The surface covered by the binder was mostly hydrophobic. It comprised a leucine-rich helix near the target's N-terminus, together with a methionine, a phenylalanine and two tryptophans in loops. The target was a bacterial 4Fe-4S Mo/W bis-MGD-type domain-containing protein, and the binder was an 81-residue minibinder that met it with its second and third helices. All structures and changes in binding described here came from computation, not from experiment.

Target sequence: MKRLLSLGLRRLGWLPFDFLVSRVNRHPGKAVIPPGELWLVVDGGAKKWACMSCPGGCGVQISLSLNPDRRPRWSVESDFWGRPTVSPSIHQQKMCRCHFWIKKGSIEWCK

Starting binder sequence: SIVMSMFREIFRYYKITRKMIKRKYRKTSNKKKKKLLRQYYTILMLIKAFAKEYAKDPNSEKPASILLKIIKILFRKVKKA

The predicted pose of the binder on its target:
């Protein structure tokens, strides 16, 4: 229901975003993640991973560790609309080597 | 309470906006305007559904404020349409 409202408001041009959070209870492994979705892996109430398809166009799965006891580590916050903010920036080291922030669900490219 | 007052206002805007959408939908033959009014109606129904759920929680001031802002914007857009 909230996802439908957010998508509807984007269609009307009232709410900008490239990503919405989808909560899942298991890491997707090699599964293809639909573009525009950030899968938040929660196990036992703990945020474990944030997974997405690379927005740079190469399609590589990006998996970010949210584990506070390990490095590298990220944090993900979502707003009322389900738009994620990811900290720190994401530097994909494989195909396209894109470097970007996700802020309120929108991609901000680094140079 | 302030929260309950906000939800009463949201439901007041809902009733007025719903009536206005239905009236304008019946009066126009423009296909683009009909499509836009259907989109507004869908959003209005989603706002109503959210408001109904959050009205059960007396600590929902932030959701109430957000929904009130959006339904007021929707009302103004429908009025202008």

Each candidate carried one mutation and was compared with its parent, the best design up to that point. The starting binder was the first parent.

## Candidate 1: Q39Y

Gln39, in the binder's second helix, lay against the target's Leu12. With tyrosine in its place, predicted binding was much weaker. The candidate could not be placed reliably on the target, so its contacts were unknown. A rigid ring may have needed more room than the flexible glutamine did.

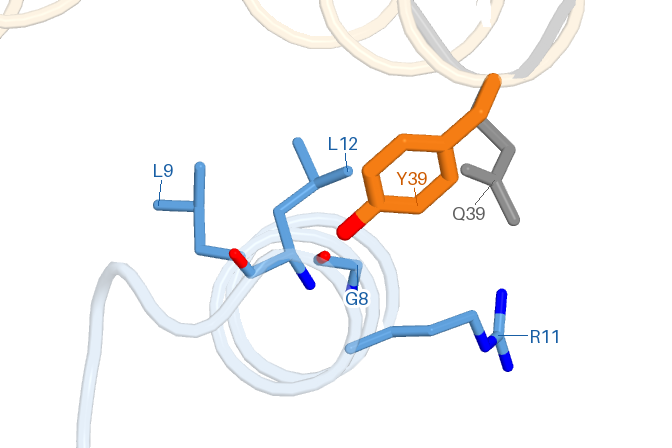
Q39Y laid onto the parent's pose near target Gly8, Leu9, Arg11 and Leu12, with the old side chain in gray, the new one in orange and target residues in blue. Only one of the repeated predictions is pictured each time, with dashes for its possible hydrogen bonds; the text goes by what most predictions agree on, which may be fewer bonds.

## Candidate 2: I73V

In the third helix, I73V removed one carbon from an isoleucine that touched the target's Trp14. Predicted binding was essentially unchanged, and the parent was kept. Valine still reached Trp14, which suggested that the extra carbon had contributed little.

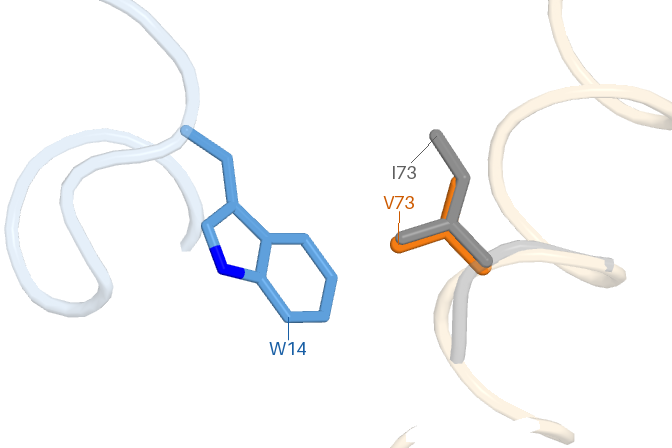
I73V beside the target's Trp14.

## Candidate 3: L74W

The neighboring Leu74, also in contact with the target's Trp14, was changed to tryptophan. This mutation was expected to hurt badly. No dependable model of the complex emerged. Two aromatic rings can pack well together, but only where space allows, and the leucine's site was probably too small for an indole.

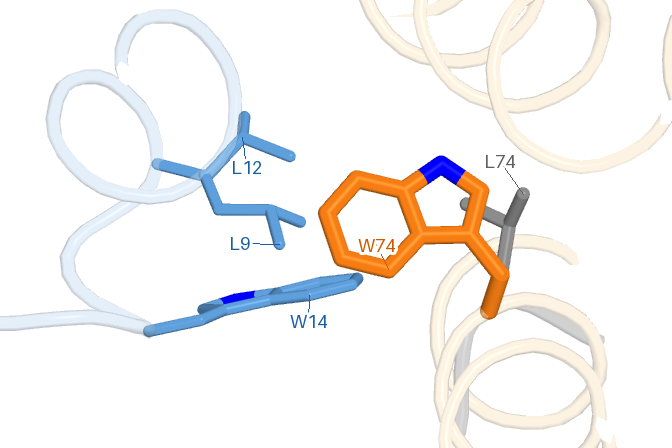
L74W superimposed on the parent's pose, with target Leu9, Leu12 and Trp14.

## Candidate 4: Y54V

Tyr54 of the second helix rested on the target's Phe80, and Y54V replaced its ring with a short, branched side chain. Predicted binding fell sharply, and the binder's position on the target became uncertain. Lost aromatic packing was one possible cause. Another was that valine, which branches next to the backbone, suited this part of the helix poorly.

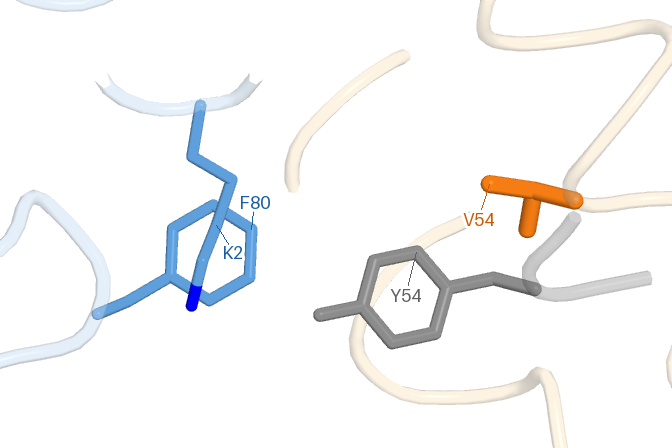
Y54V with the target's Lys2 and Phe80.

## Candidate 5: I70F

The binder's Ile70, which met the target's Trp81, became phenylalanine. The change was expected neither to help nor to hurt, and it was not adopted. The ring kept the Trp81 contact and also reached the target's Leu9, a reminder that an added contact need not improve a design.

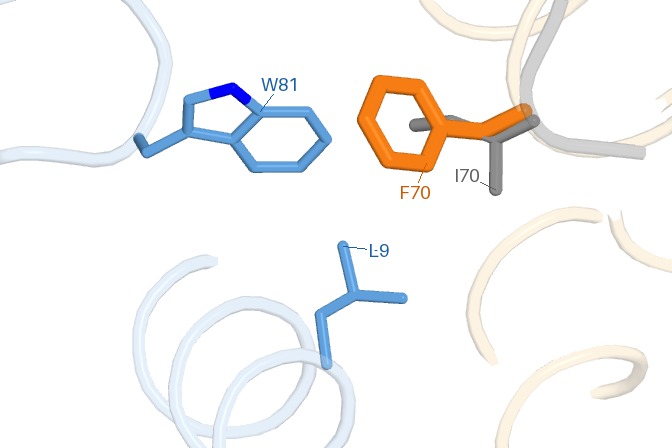
I70F with the target's Leu9 and Trp81.

## Candidate 6: I70V

I70V made the same isoleucine, next to the target's Trp81, smaller. Predicted binding again matched that of the parent, which stayed in place. Valine touched both Leu9 and Trp81 on the target, as phenylalanine had. Position 70 thus appeared to accept hydrophobic side chains of quite different sizes.

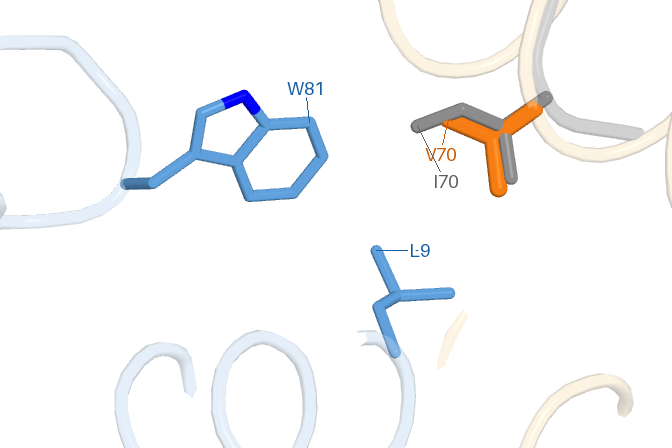
I70V near target residues Leu9 and Trp81.

## Candidate 7: I73K

Lysine was substituted for the binder's Ile73, which leaned on the target's Trp14. Predicted binding was much stronger, and this candidate became the parent.

Lys73 touched the same tryptophan and gained no other partner, so the contacts alone did not explain the improvement. Lysine can lay its flexible hydrocarbon chain along an indole while its charged tip stays in water or interacts with the face of the ring. Either arrangement could have favored it over isoleucine and valine, as could its greater tendency to form a helix.

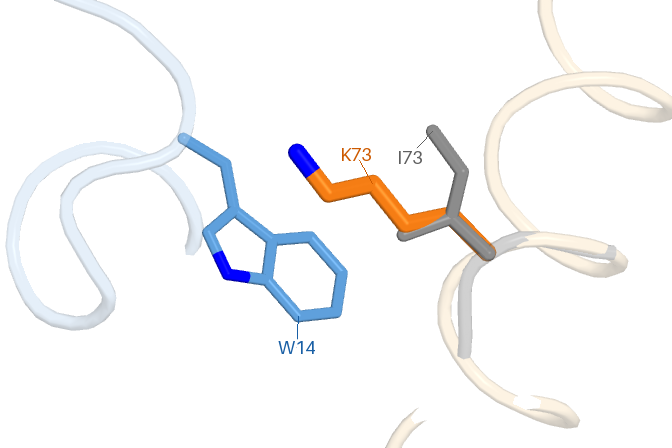
I73K next to the target's Trp14.

## Candidate 8: K73W

The new Lys73, lying against the target's Trp14, was exchanged for tryptophan. Compared with the lysine parent, predicted binding was far weaker, so lysine was retained. The bound arrangement was too uncertain to interpret. Since isoleucine, valine and lysine had all been accommodated here, the bulk and rigidity of tryptophan were the likely problem, perhaps along with the lost charge.

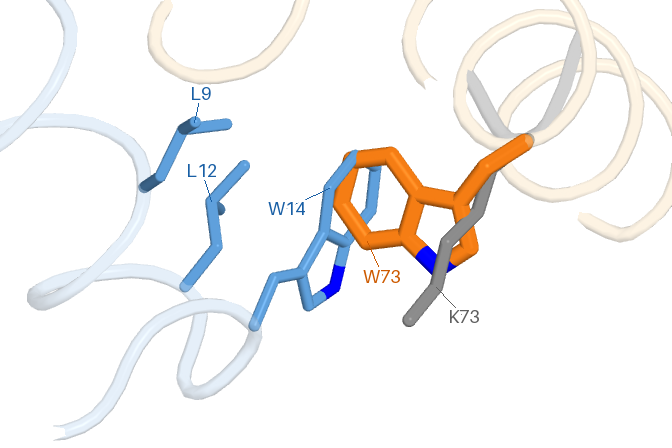
K73W overlaid on the parent's pose, with target Leu9, Leu12 and Trp14.

## Candidate 9: Y54R

Y54R put arginine in place of the tyrosine that contacted the target's Phe80. It made little difference to predicted binding and was not carried forward. Arg54 had no consistent contact with the target, while the binder's Phe50 picked up target Phe80 and lost target Leu5.

A ring at position 54 was therefore dispensable, at least with Lys73 present, and Phe50 may have compensated. Arginine is long and favors helices, so the earlier valine may have suffered from its shortness or branching. The two mutations were made in different parents, however, which limited the comparison.

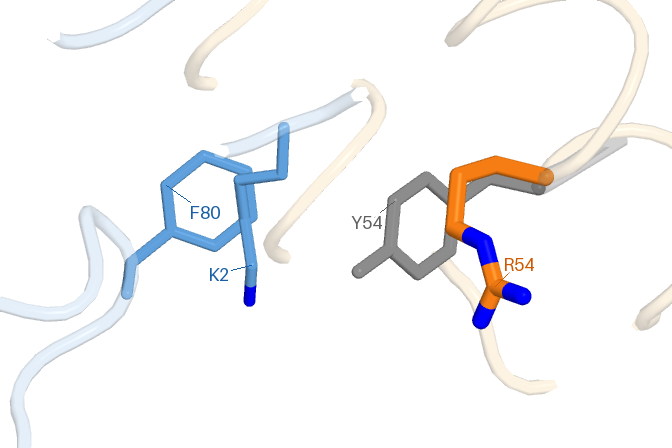
Y54R with target residues Lys2 and Phe80.

## Candidate 10: F50L

Phe50, in the second helix, covered the target's Met1, Lys2 and Leu5. Replacing it with leucine was expected to help, and the candidate, now carrying both I73K and F50L, became the parent.

Leu50 kept all three partners, and two contacts appeared elsewhere: binder Ile47 with target Leu5, and binder Ile70 with target Leu9. The smaller side chain may have let both binder helices settle more snugly against the target helix. A mutation can thus act partly through other residues.

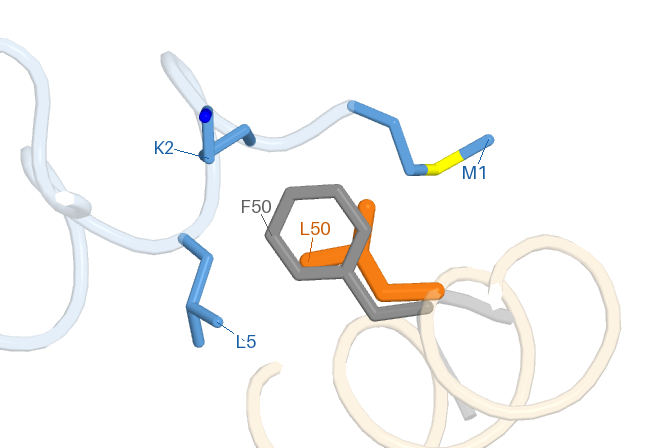
F50L among the target's Met1, Lys2 and Leu5.

## Candidate 11: K77R

Lys77, another binder residue touching the target's Trp14, was changed to arginine. Predicted binding held steady, and the parent was kept. Arginine preserved the contact, plausibly because it offered a similarly long, positively charged side chain.

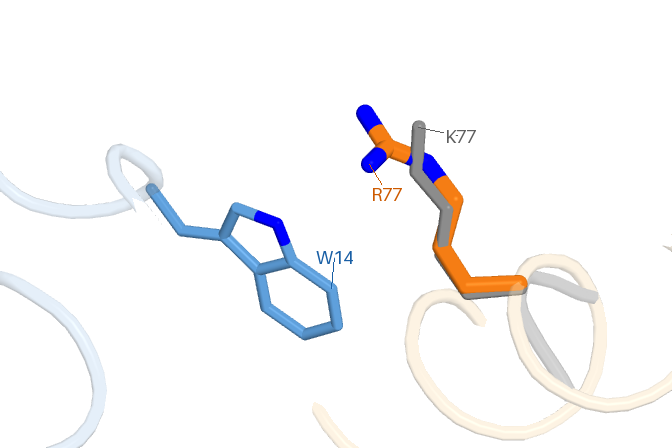
K77R alongside the target's Trp14.

## Candidate 12: K77V

K77V took both length and charge from that same neighbor of the target's Trp14. This too was expected to be neutral, and lysine stayed. Valine still touched the ring, so a positive charge seemed unnecessary here. The contrast with position 73, where lysine had stood out, showed that two positions facing one target residue could have different preferences.

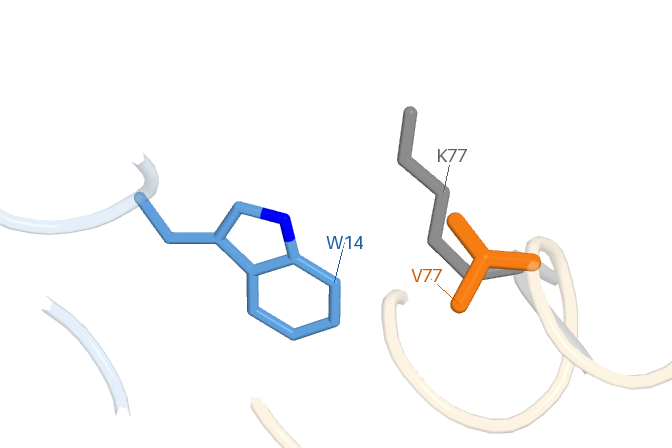
K77V with the target's Trp14.

## Candidate 13: I43V

In the current parent, Ile43 sat against Leu5, Gly8 and Leu9 of the target helix. Trimming it to valine left predicted binding about the same, and the mutation was not kept. Val43 touched target Gly8 and Leu12, and the binder's Ile70 lost its contact with target Leu9. The interface apparently absorbed a small loss of volume by repacking.

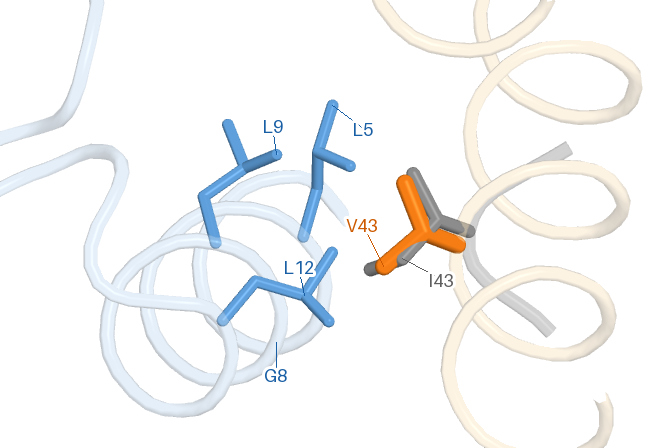
I43V facing the target's Leu5, Gly8, Leu9 and Leu12.

## Candidate 14: I43F

I43F enlarged the isoleucine that lay over the target's Leu5, Gly8 and Leu9. Much weaker binding was predicted. Phe43 touched target Gly8 and Leu12, just as valine had, but three other binder residues each lost a target partner: Gln39 lost Leu12, Tyr40 lost Trp14, and Leu50 lost Leu5.

Glycine has no side chain and leaves a shallow hollow among the leucines of a helix. Isoleucine and valine probably fitted this hollow, whereas phenylalanine propped the two surfaces apart.

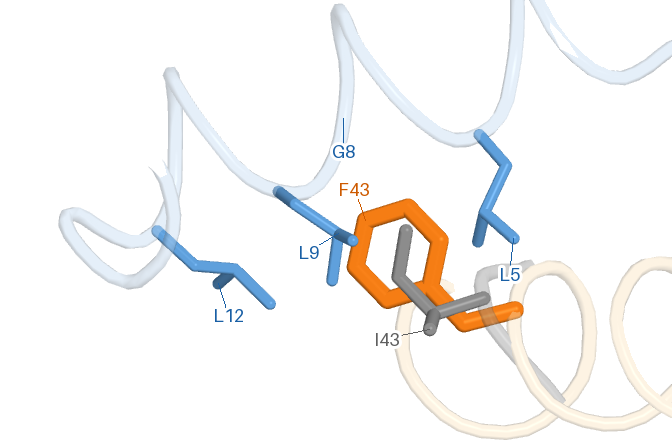
I43F opposite target residues Leu5, Gly8, Leu9 and Leu12.

## Candidate 15: L46Y

The binder's Leu46, in contact with the target's Leu4 and Leu5, became tyrosine. No appreciable change in binding was predicted, so leucine remained. Tyr46 held both contacts and extended to the target's Met1. There seemed to be room for a ring here, but no net advantage in having one.

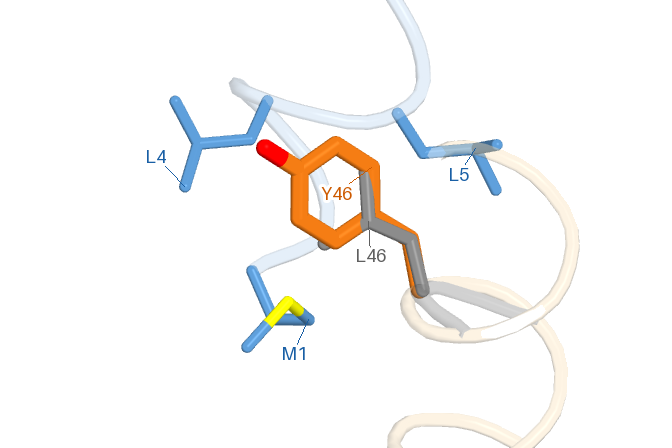
L46Y with the target's Met1, Leu4 and Leu5.

## Candidate 16: A49F

Ala49 of the binder touched the target's Met1, and A49F added a phenyl ring to it. The candidate was expected to bind about as well as the parent and did not replace it. Phe49 still contacted only Met1, so much of the added surface may have faced solvent.

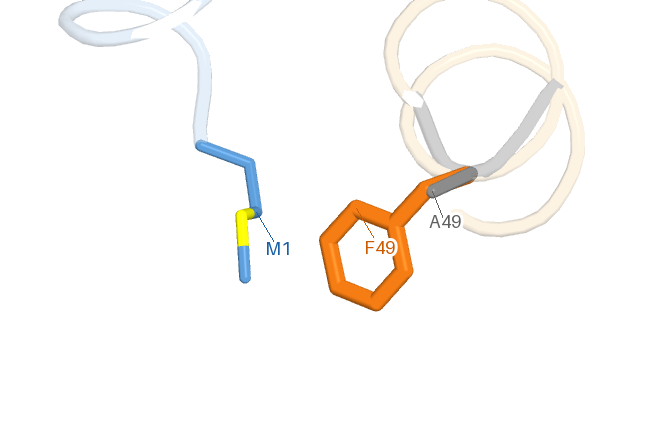
A49F beside the target's Met1.

## What the predictions favored

The best design overall was candidate 10, which combined I73K and F50L. Its predicted binding was much stronger than that of the starting binder, and its interface was modelled with confidence.

Final binder sequence: SIVMSMFREIFRYYKITRKMIKRKYRKTSNKKKKKLLRQYYTILMLIKALAKEYAKDPNSEKPASILLKIIKKLFRKVKKA

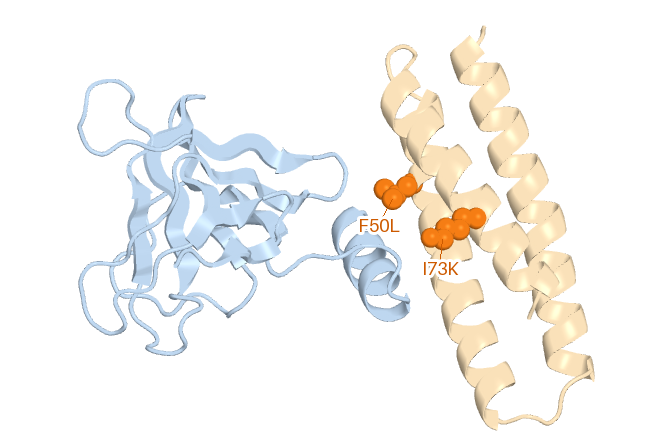
The whole final complex, with the target in pale blue, the binder in pale orange and the side chains changed by F50L and I73K as orange spheres.

The predictions favored a largely hydrophobic binder face spanning three parts of the target. Binder Ile43, Leu46, Ile47, Ala49, Leu50 and Ile70 covered the stretch from Met1 to Leu9. Binder Gln39, Tyr40, Lys73, Leu74 and Lys77 gathered around Leu12 and Trp14, while binder Tyr54, Pro63, Ile66 and Leu67 met the loop holding Phe80 and Trp81.

The preferred side chains were lysine at 73, leucine over phenylalanine at 50, and a compact isoleucine or valine at 43, opposite the target's glycine. Position 54 did about equally well with tyrosine or arginine. Positions 46, 49, 70 and 77 tolerated the alternatives tried without benefiting from them. The changes to avoid were valine at 54 and large aromatic rings at 39, 43, 73 and 74. Although this surface was hydrophobic, predicted binding appeared to depend on fit more than on added hydrophobic bulk.